The target is 6,7-dimethyl-8-ribityllumazine synthase from Actinomycetes.

Target sequence: MAGSGIPTLQVEGAGVHVTIVASSWHEKVMGGLIAGAERACAKAGATFRTVRVPGSFELPLACKVACQTADAVVALGVVIRGGTPHFDYVCEGAAQGITQASLQTGKPIGFGVLTCDNEEQALDRAGLEGSREDKGFEAAQAALAMVGTLAELKA

Starting binder sequence: SSSFFSKEDLRESFAFYLSFLKKFIKDGGFDDDLSPVYDAMSKLIDNVSIESVEKLKDKVKDITNEDLADLKQEMLPMLEFTKKELEKL

Predicted structure:
């Protein structure tokens, strides 16, 4: 980290504890998202643990509870469009519930829930070899950055 | 080991889910297929217990409409998870 008074784009996590909450469907994609989130936490010097839930609709509950003991939470999931109308409701429910959990607890929750038409799109965003994006890493970075921002606002 | 969730946490989660299920039923015209599931979930919210989870699980297992296969596939693991968390309490 550069000295104080010099602008730096750095995410600091020393003394920060992060809980990563990850759904269980689509194991290869989830593996990439989890590894990315853990890598971001490690890079920032944060401690972390990972907790699993069955699907993305369980993320809001688990995140709300995790906020009780963590400084930040990262919500990770994958929703792939199927042949039924269920996809839209899972996507909306997960996003709204996670936002509500963050507002109710005052804790930052990084949003790493992929909503895709197919598995290939999800793999491309999961920070795997050859992926275009690393959404698990980005979600954890956002959560960690918000810890600092909230501390600054409360000072 | 200890449950990560209280009964109130689980009740809140199902109340949240029920609001989306109600909209899903209305928009898709699934009243006949899903009213037993909706009713069982309402009863679970009123009294969170292993018994009420099992009753809801039975109604979900009764779903045969193929347009609801994804919903059924997501709900059954969610209910088994809930049962296991309640067993820890």
């Amino acid at each position: 980290m550069a000295g104080s008074g010099i602008p730096t784009l750095q995410v600091e996590g020393a003394g920060v504890h992060v809980t990563i909450v990850a759904s269980s469907w689509h194991e290869k994609v989830m593996g990439g998202l989890i590894a990315g989130a853990e890598r971001a936490c490690a890079k920032a010097g944060a401690t972390f643990r990972t907790v699993r839930v069955p699907g993305s609709f369980e993320l809001p509950l688990a995140c709300k509870v995790a906020c009780q003991t963590a400084d930040a939470v990262v919500a990770l999931g994958v929703v792939i469009r199927g042949g039924t109308p269920h996809f839209d409701y899972v996507c909306e429910g997960a996003a709204q519930g996670i936002t509500q959990a963050s507002l109710q607890t005052g804790k930052p929750i990084g949003f790493g829930v992929l909503t895709c038409d197919n598995e290939e799109q999800a793999l491309d965003r999961a920070g795997l070899e050859g992926s275009r994006e690393d959404k698990g890493f980005e979600a954890a970075q956002a959560a960690l950055a918000m810890v600092g921002t909230l501390a600054e606002l409360k000072a | 080991s200890s449950s990560f969730f209280s009964k109130e946490d689980l009740r809140e989660s199902f109340a949240f889910y029920l609001s989306f299920l109600k909209k899903f039923i209305k928009d898709g015209g699934f009243d006949d297929d899903l009213s037993p599931v909706y009713d069982a979930m309402s009863k679970l919210i009123d009294n969170v217990s292993i018994e009420s989870v099992e009753k809801l699980k039975d109604k979900v297992k009764d779903i045969t409409n193929e347009d609801l296969a994804d919903l059924k596939q997501e709900m059954l693991p969610m209910l088994e998870f809930t049962k296991k968390e309640l067993e820890k309490l």

All structures and binding outcomes described here come from computation, and none has been measured.

## Step 1: Y17R

Y17R is predicted to stabilize the complex greatly. Tyr17, in the binder's first helix, packs against target Phe57. Arginine preserves that contact while adding a salt bridge to target Glu58 and a hydrogen bond to target Tyr89. Its long stem and charged tip appear well suited to an aromatic surface bordered by an acid. This design becomes the parent sequence.

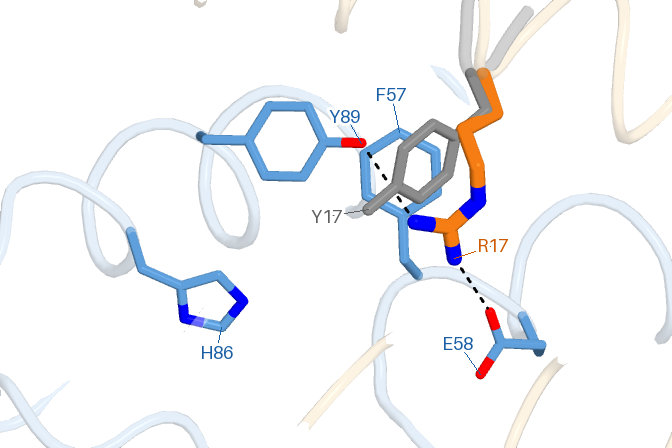
Y17R beside target Phe57, Glu58, His86 and Tyr89, with the old side chain gray, the new one orange and target residues blue. These views use one predicted model apiece and draw its polar contacts as dashes; a bond that most other predictions lack is treated as absent in the text.

## Step 2: F20D and L71M

Together, F20D and L71M give a large predicted loss. Phe20, in the binder's first helix, lies across target Phe57, Tyr89, Glu92, Gly93 and Gln96, whereas aspartate reaches only Phe57. In the fourth helix, Met71 keeps leucine's contact with target His86 but loses Tyr89. Reduced packing is a plausible cause, although the replacements cannot be judged separately. Neither is kept.

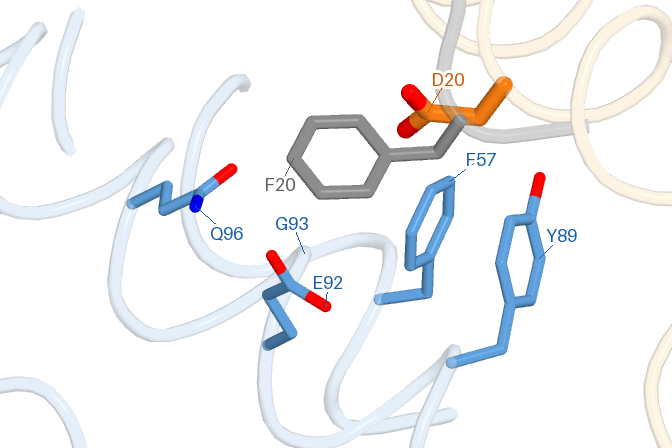
F20D with target Phe57, Tyr89, Glu92, Gly93 and Gln96.

## Step 3: D9P

D9P is predicted to destabilize the complex severely and is discarded. Binder Asp9 rests against target Leu61 and Val65, which proline only grazes. Proline also lacks a backbone amide hydrogen and may disturb the first helix, where this residue sits.

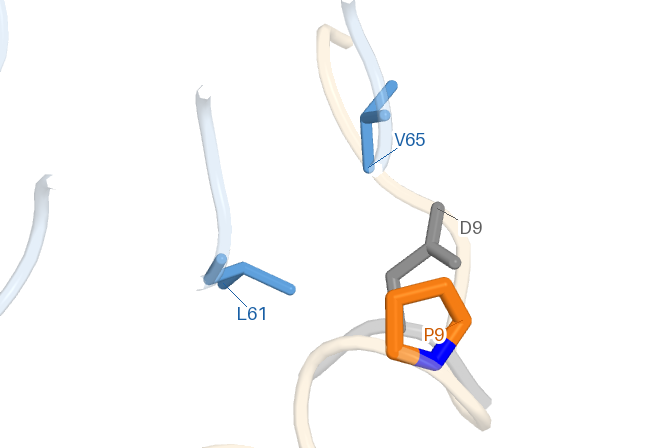
D9P with target Leu61 and Val65.

## Step 4: F20N

With F20N there is a predicted loss, so the parent sequence stands. Like aspartate, asparagine retains only target Phe57 from the patch covered by phenylalanine, and binder Arg17 loses its hydrogen bond to target Tyr89. Because asparagine is neutral, the problem seems to extend beyond charge: a small polar side chain cannot replace the ring's broad surface.

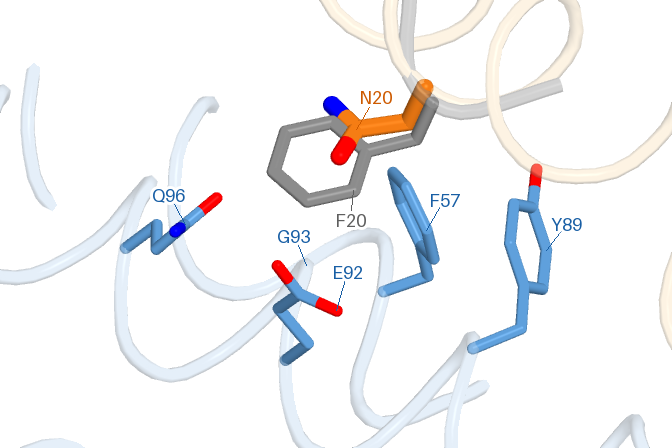
F20N with target Phe57, Tyr89, Glu92, Gly93 and Gln96.

## Step 5: K23L and M78Q

The pair K23L and M78Q is predicted to destabilize the complex and is dropped. Lys23, in the binder's first helix, brushes target Glu92, while leucine makes no lasting contact. In the fourth helix, Gln78 packs against target Glu58 as methionine does and adds a hydrogen bond to it. That bond brings no net benefit here, and either replacement could be responsible.

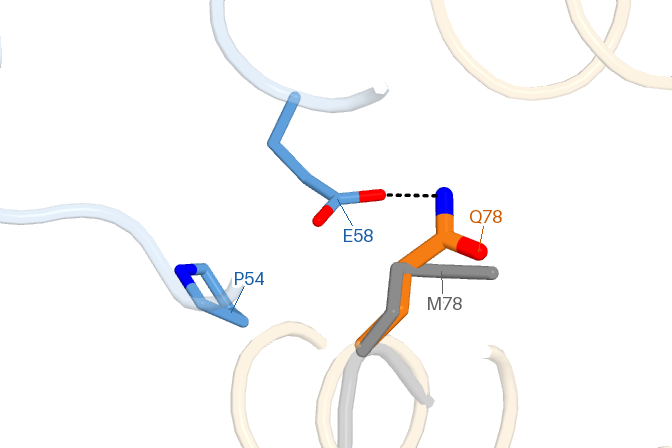
M78Q with target Pro54 and Glu58.

## Step 6: F5E and D67E

A large predicted loss follows F5E and D67E, and neither is retained. Phe5, in the binder's N-terminal loop, covers target Leu61, Ala62 and Val65. Glutamate loses this nonpolar patch, which offers little to a charged group. Binder loop residue 67 is peripheral, with aspartate skimming target Thr84 and Pro85 and glutamate only Thr84. The contacts point toward F5E as the likelier cause.

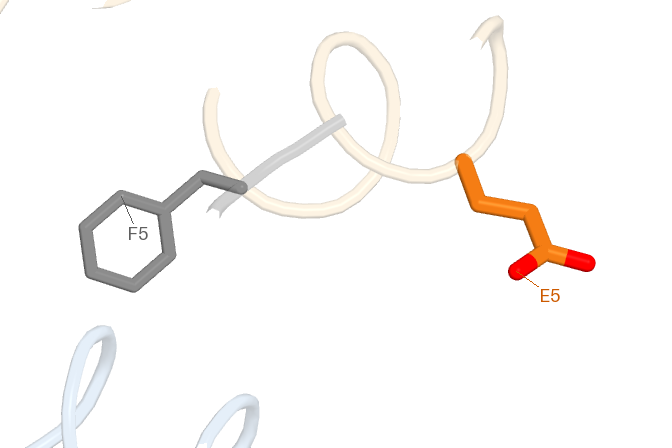
F5E with the old binder overlaid on the new pose, where no target residue is near enough to draw.

## Step 7: D9M and E12Y

Combining D9M with E12Y in the first helix is predicted to destabilize the complex strongly. Binder Met9 maintains aspartate's contacts with target Leu61 and Val65. Binder Glu12, however, forms a salt bridge with target Lys64, and tyrosine has no persistent contact in its place. The missing charge pair may explain the result, though this step does not isolate it. The parent sequence is unchanged.

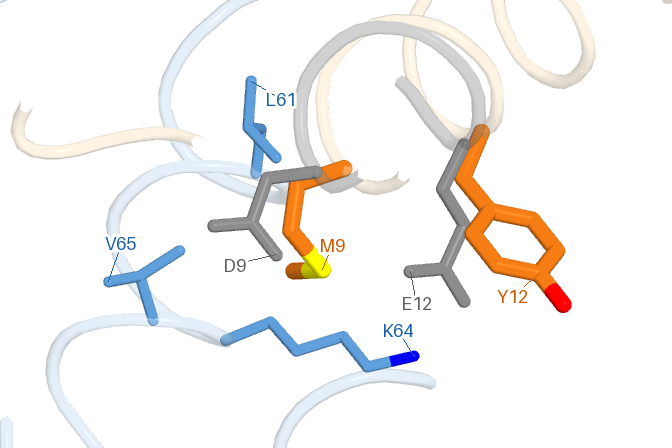
D9M and E12Y with target Leu61, Lys64 and Val65.

## Step 8: D67E

On its own, D67E leaves predicted stability essentially unchanged and is not adopted. Both acids make only glancing contact with target Thr84 and Pro85 from the binder loop. This supports attributing the loss in step 6 mainly to F5E.

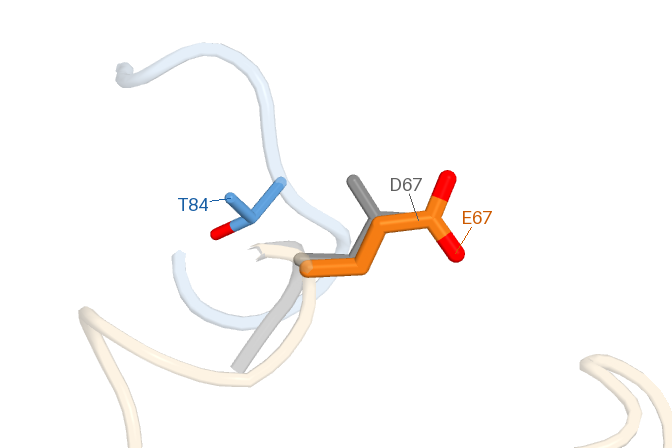
D67E with target Thr84.

## Step 9: R17E

R17E produces a predicted loss, and arginine stays. Glutamate still packs against target Phe57, but the salt bridge to target Glu58 and the hydrogen bond to target Tyr89 disappear. It also puts a negative charge near Glu58. The result is consistent with arginine's polar interactions accounting for its advantage in step 1.

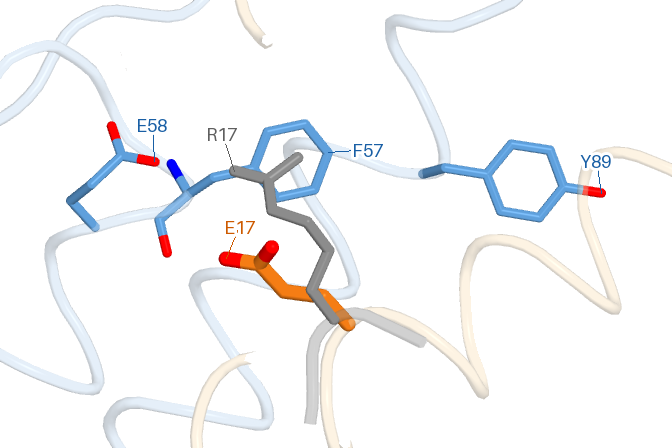
R17E with target Phe57, Glu58 and Tyr89.

## Step 10: F81W

F81W is predicted to stabilize the complex and enters the parent sequence. Both side chains pack against target Pro54 from the binder's fourth helix, so no new partner explains the gain. The larger indole may simply cover the proline ring more fully.

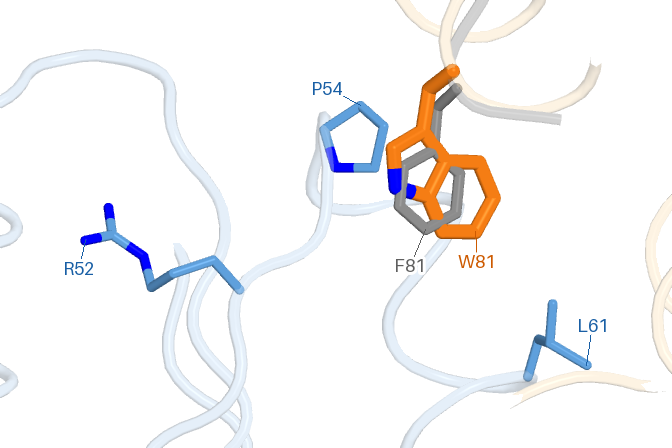
F81W with target Arg52, Pro54 and Leu61.

## Step 11: F5Y and F24Y

F5Y and F24Y jointly yield a predicted gain, and both are carried forward. Binder Tyr5 preserves the packing against target Leu61, Ala62 and Val65. In the first helix, binder Tyr24 keeps target Pro85 and Tyr89 and also reaches His86. Binder Trp81 now touches target Leu61 as well, while binder Asp9 loses it. Adding hydroxyls while retaining the rings appears compatible with both patches, but neither replacement can be credited alone.

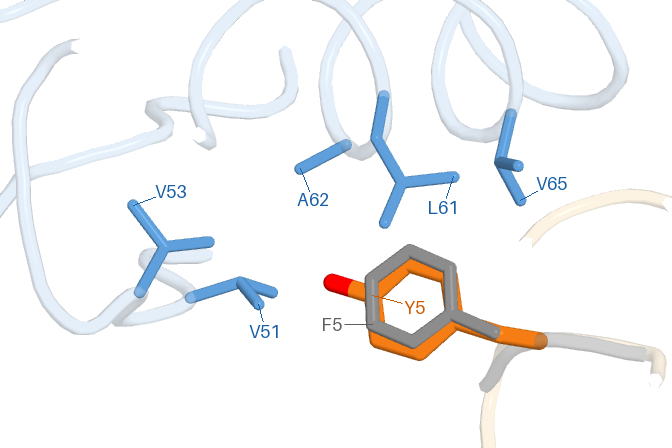
F5Y with target Val51, Val53, Leu61, Ala62 and Val65.

## Step 12: S13V and Y24W

For S13V with Y24W, the predicted loss is large, and both are set aside. These first-helix positions keep their target partners: Leu61 for residue 13, and Pro85, His86 and Tyr89 for residue 24. Elsewhere, binder Phe4 and Asp9 shift their contacts and Arg17 loses its hydrogen bond to target Tyr89. Extra bulk, or valine's poor helix propensity, may alter the fit, but the contacts do not settle the cause.

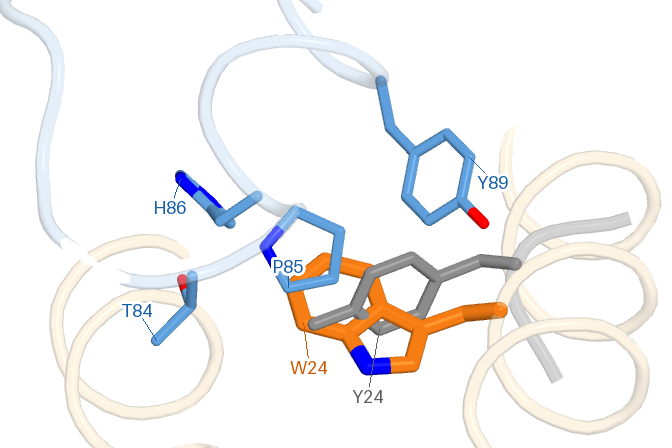
Y24W with target Thr84, Pro85, His86 and Tyr89.

## Step 13: P77A

P77A makes no appreciable difference to predicted stability, so proline remains. In the binder's fourth helix, Pro77 only brushes target Trp25, and alanine lightly touches Trp25 and Pro54. Binder Arg17 again loses its hydrogen bond to target Tyr89, suggesting that this bond alone is not decisive.

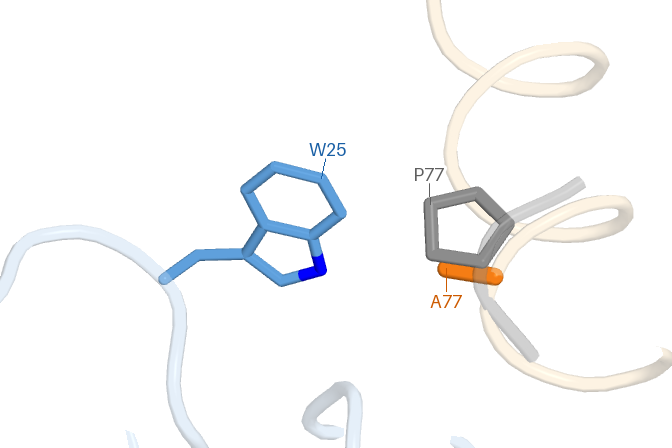
P77A with target Trp25.

## Step 14: F4M

Predicted stability is about the same with F4M, which is not kept. Phenylalanine and methionine both pack against target Val51 from the binder's N-terminal loop. A flexible nonpolar chain seems to serve here as well as a ring.

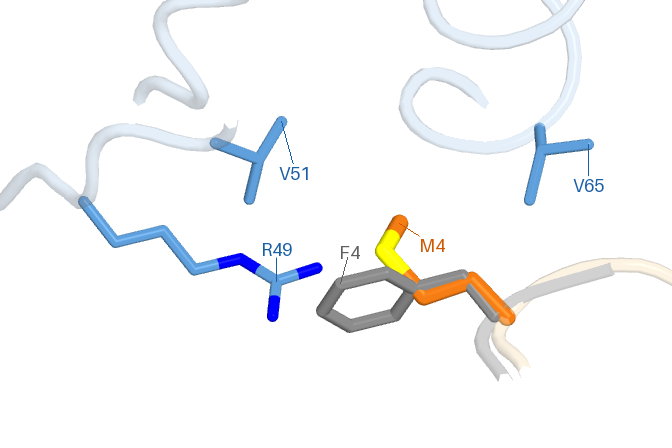
F4M with target Arg49, Val51 and Val65.

## Step 15: G28N

G28N brings neither a predicted gain nor a loss, and the parent sequence is retained. Gly28, in the binder's first helix, has no stable target contact, whereas asparagine reaches target Pro85. Meanwhile, binder Arg17 and Leu71 lose their interactions with target Tyr89, which may offset any benefit.

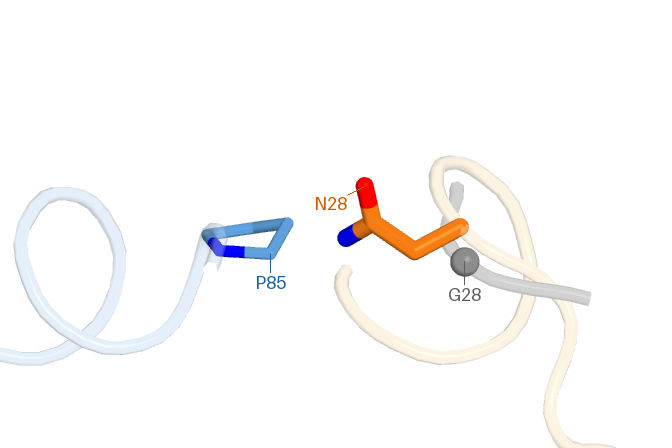
G28N with target Pro85.

## Step 16: D67G

The replacement D67G is predicted to be neutral and is not taken forward. Aspartate and glycine alike make marginal contact with target Thr84. Since both lengthening and removing the side chain are tolerated, this binder loop position probably contributes little to the interface.

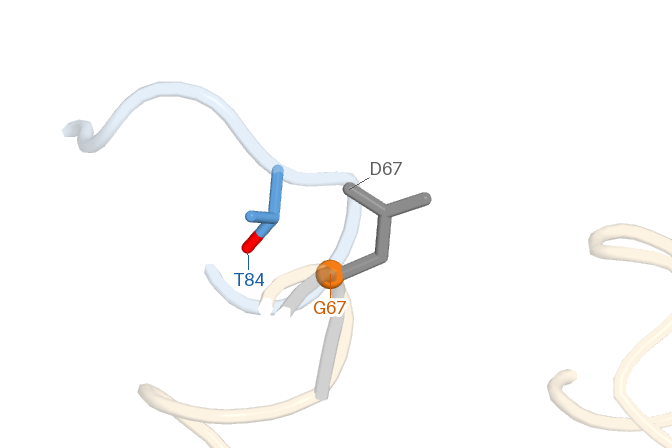
D67G with target Thr84.

## Step 17: R17F

R17F is predicted to destabilize the complex greatly, and arginine is retained. Phenylalanine packs against target Phe57 but cannot form the salt bridge to Glu58 or the hydrogen bond to Tyr89. Binder Phe20 also loses target Gln96, and binder Leu71 loses Tyr89, although binder Asp27 gains a hydrogen bond to that tyrosine. Tyrosine, glutamate and phenylalanine all contact Phe57 yet fall short of arginine, implying that its positive tip makes the difference.

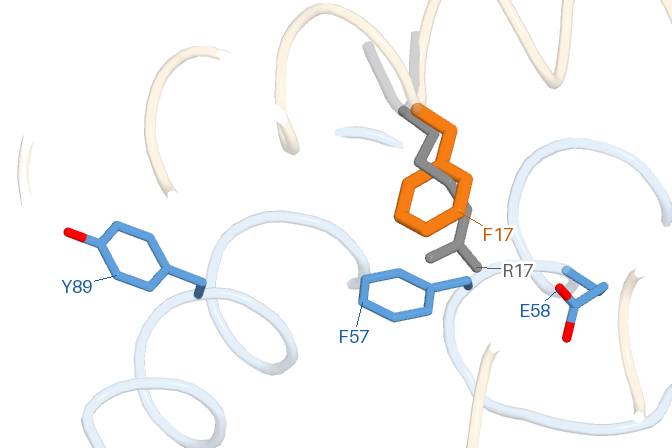
R17F with target Phe57, Glu58 and Tyr89.

## Final design and target preferences

The best design is that of step 11, carrying F5Y, Y17R, F24Y and F81W. It represents a large predicted gain over the start, and its interface is modelled with confidence.

Final binder sequence: SSSFYSKEDLRESFAFRLSFLKKYIKDGGFDDDLSPVYDAMSKLIDNVSIESVEKLKDKVKDITNEDLADLKQEMLPMLEWTKKELEKL

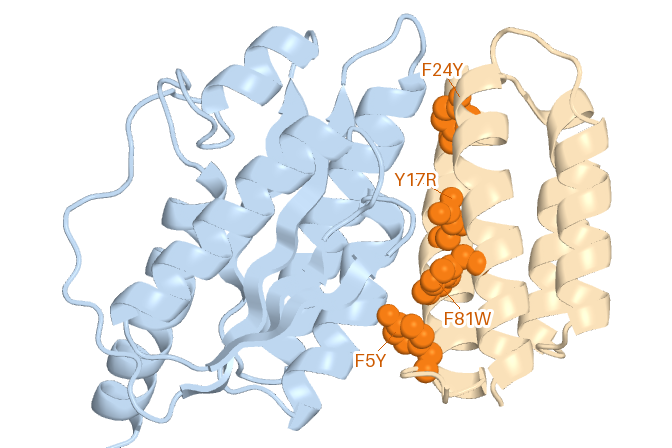
The final complex, with the target pale blue, the binder pale orange and side chains that differ from the start as orange spheres.

The predictions favor broad aromatic packing supported by well-placed charges. The clearest preference is for arginine at binder position 17, against target Phe57 and paired with Glu58. Position 20 favors a large ring over the target surface around Tyr89 and Gly93, and position 5 an aromatic side chain over Leu61, Ala62 and Val65. Tryptophan is preferred to phenylalanine at position 81, against target Pro54. Tyrosine at 24, facing target Pro85, His86 and Tyr89, and glutamate at 12, facing target Lys64, are also supported, though only by paired replacements.

The predictions disfavor acidic or aromatic residues at binder position 17, small polar residues at 20, glutamate at 5, proline at 9, and valine at 13 combined with tryptophan at 24. Positions 4, 28, 67 and 77 tolerate the replacements tried but show no predicted gain from them.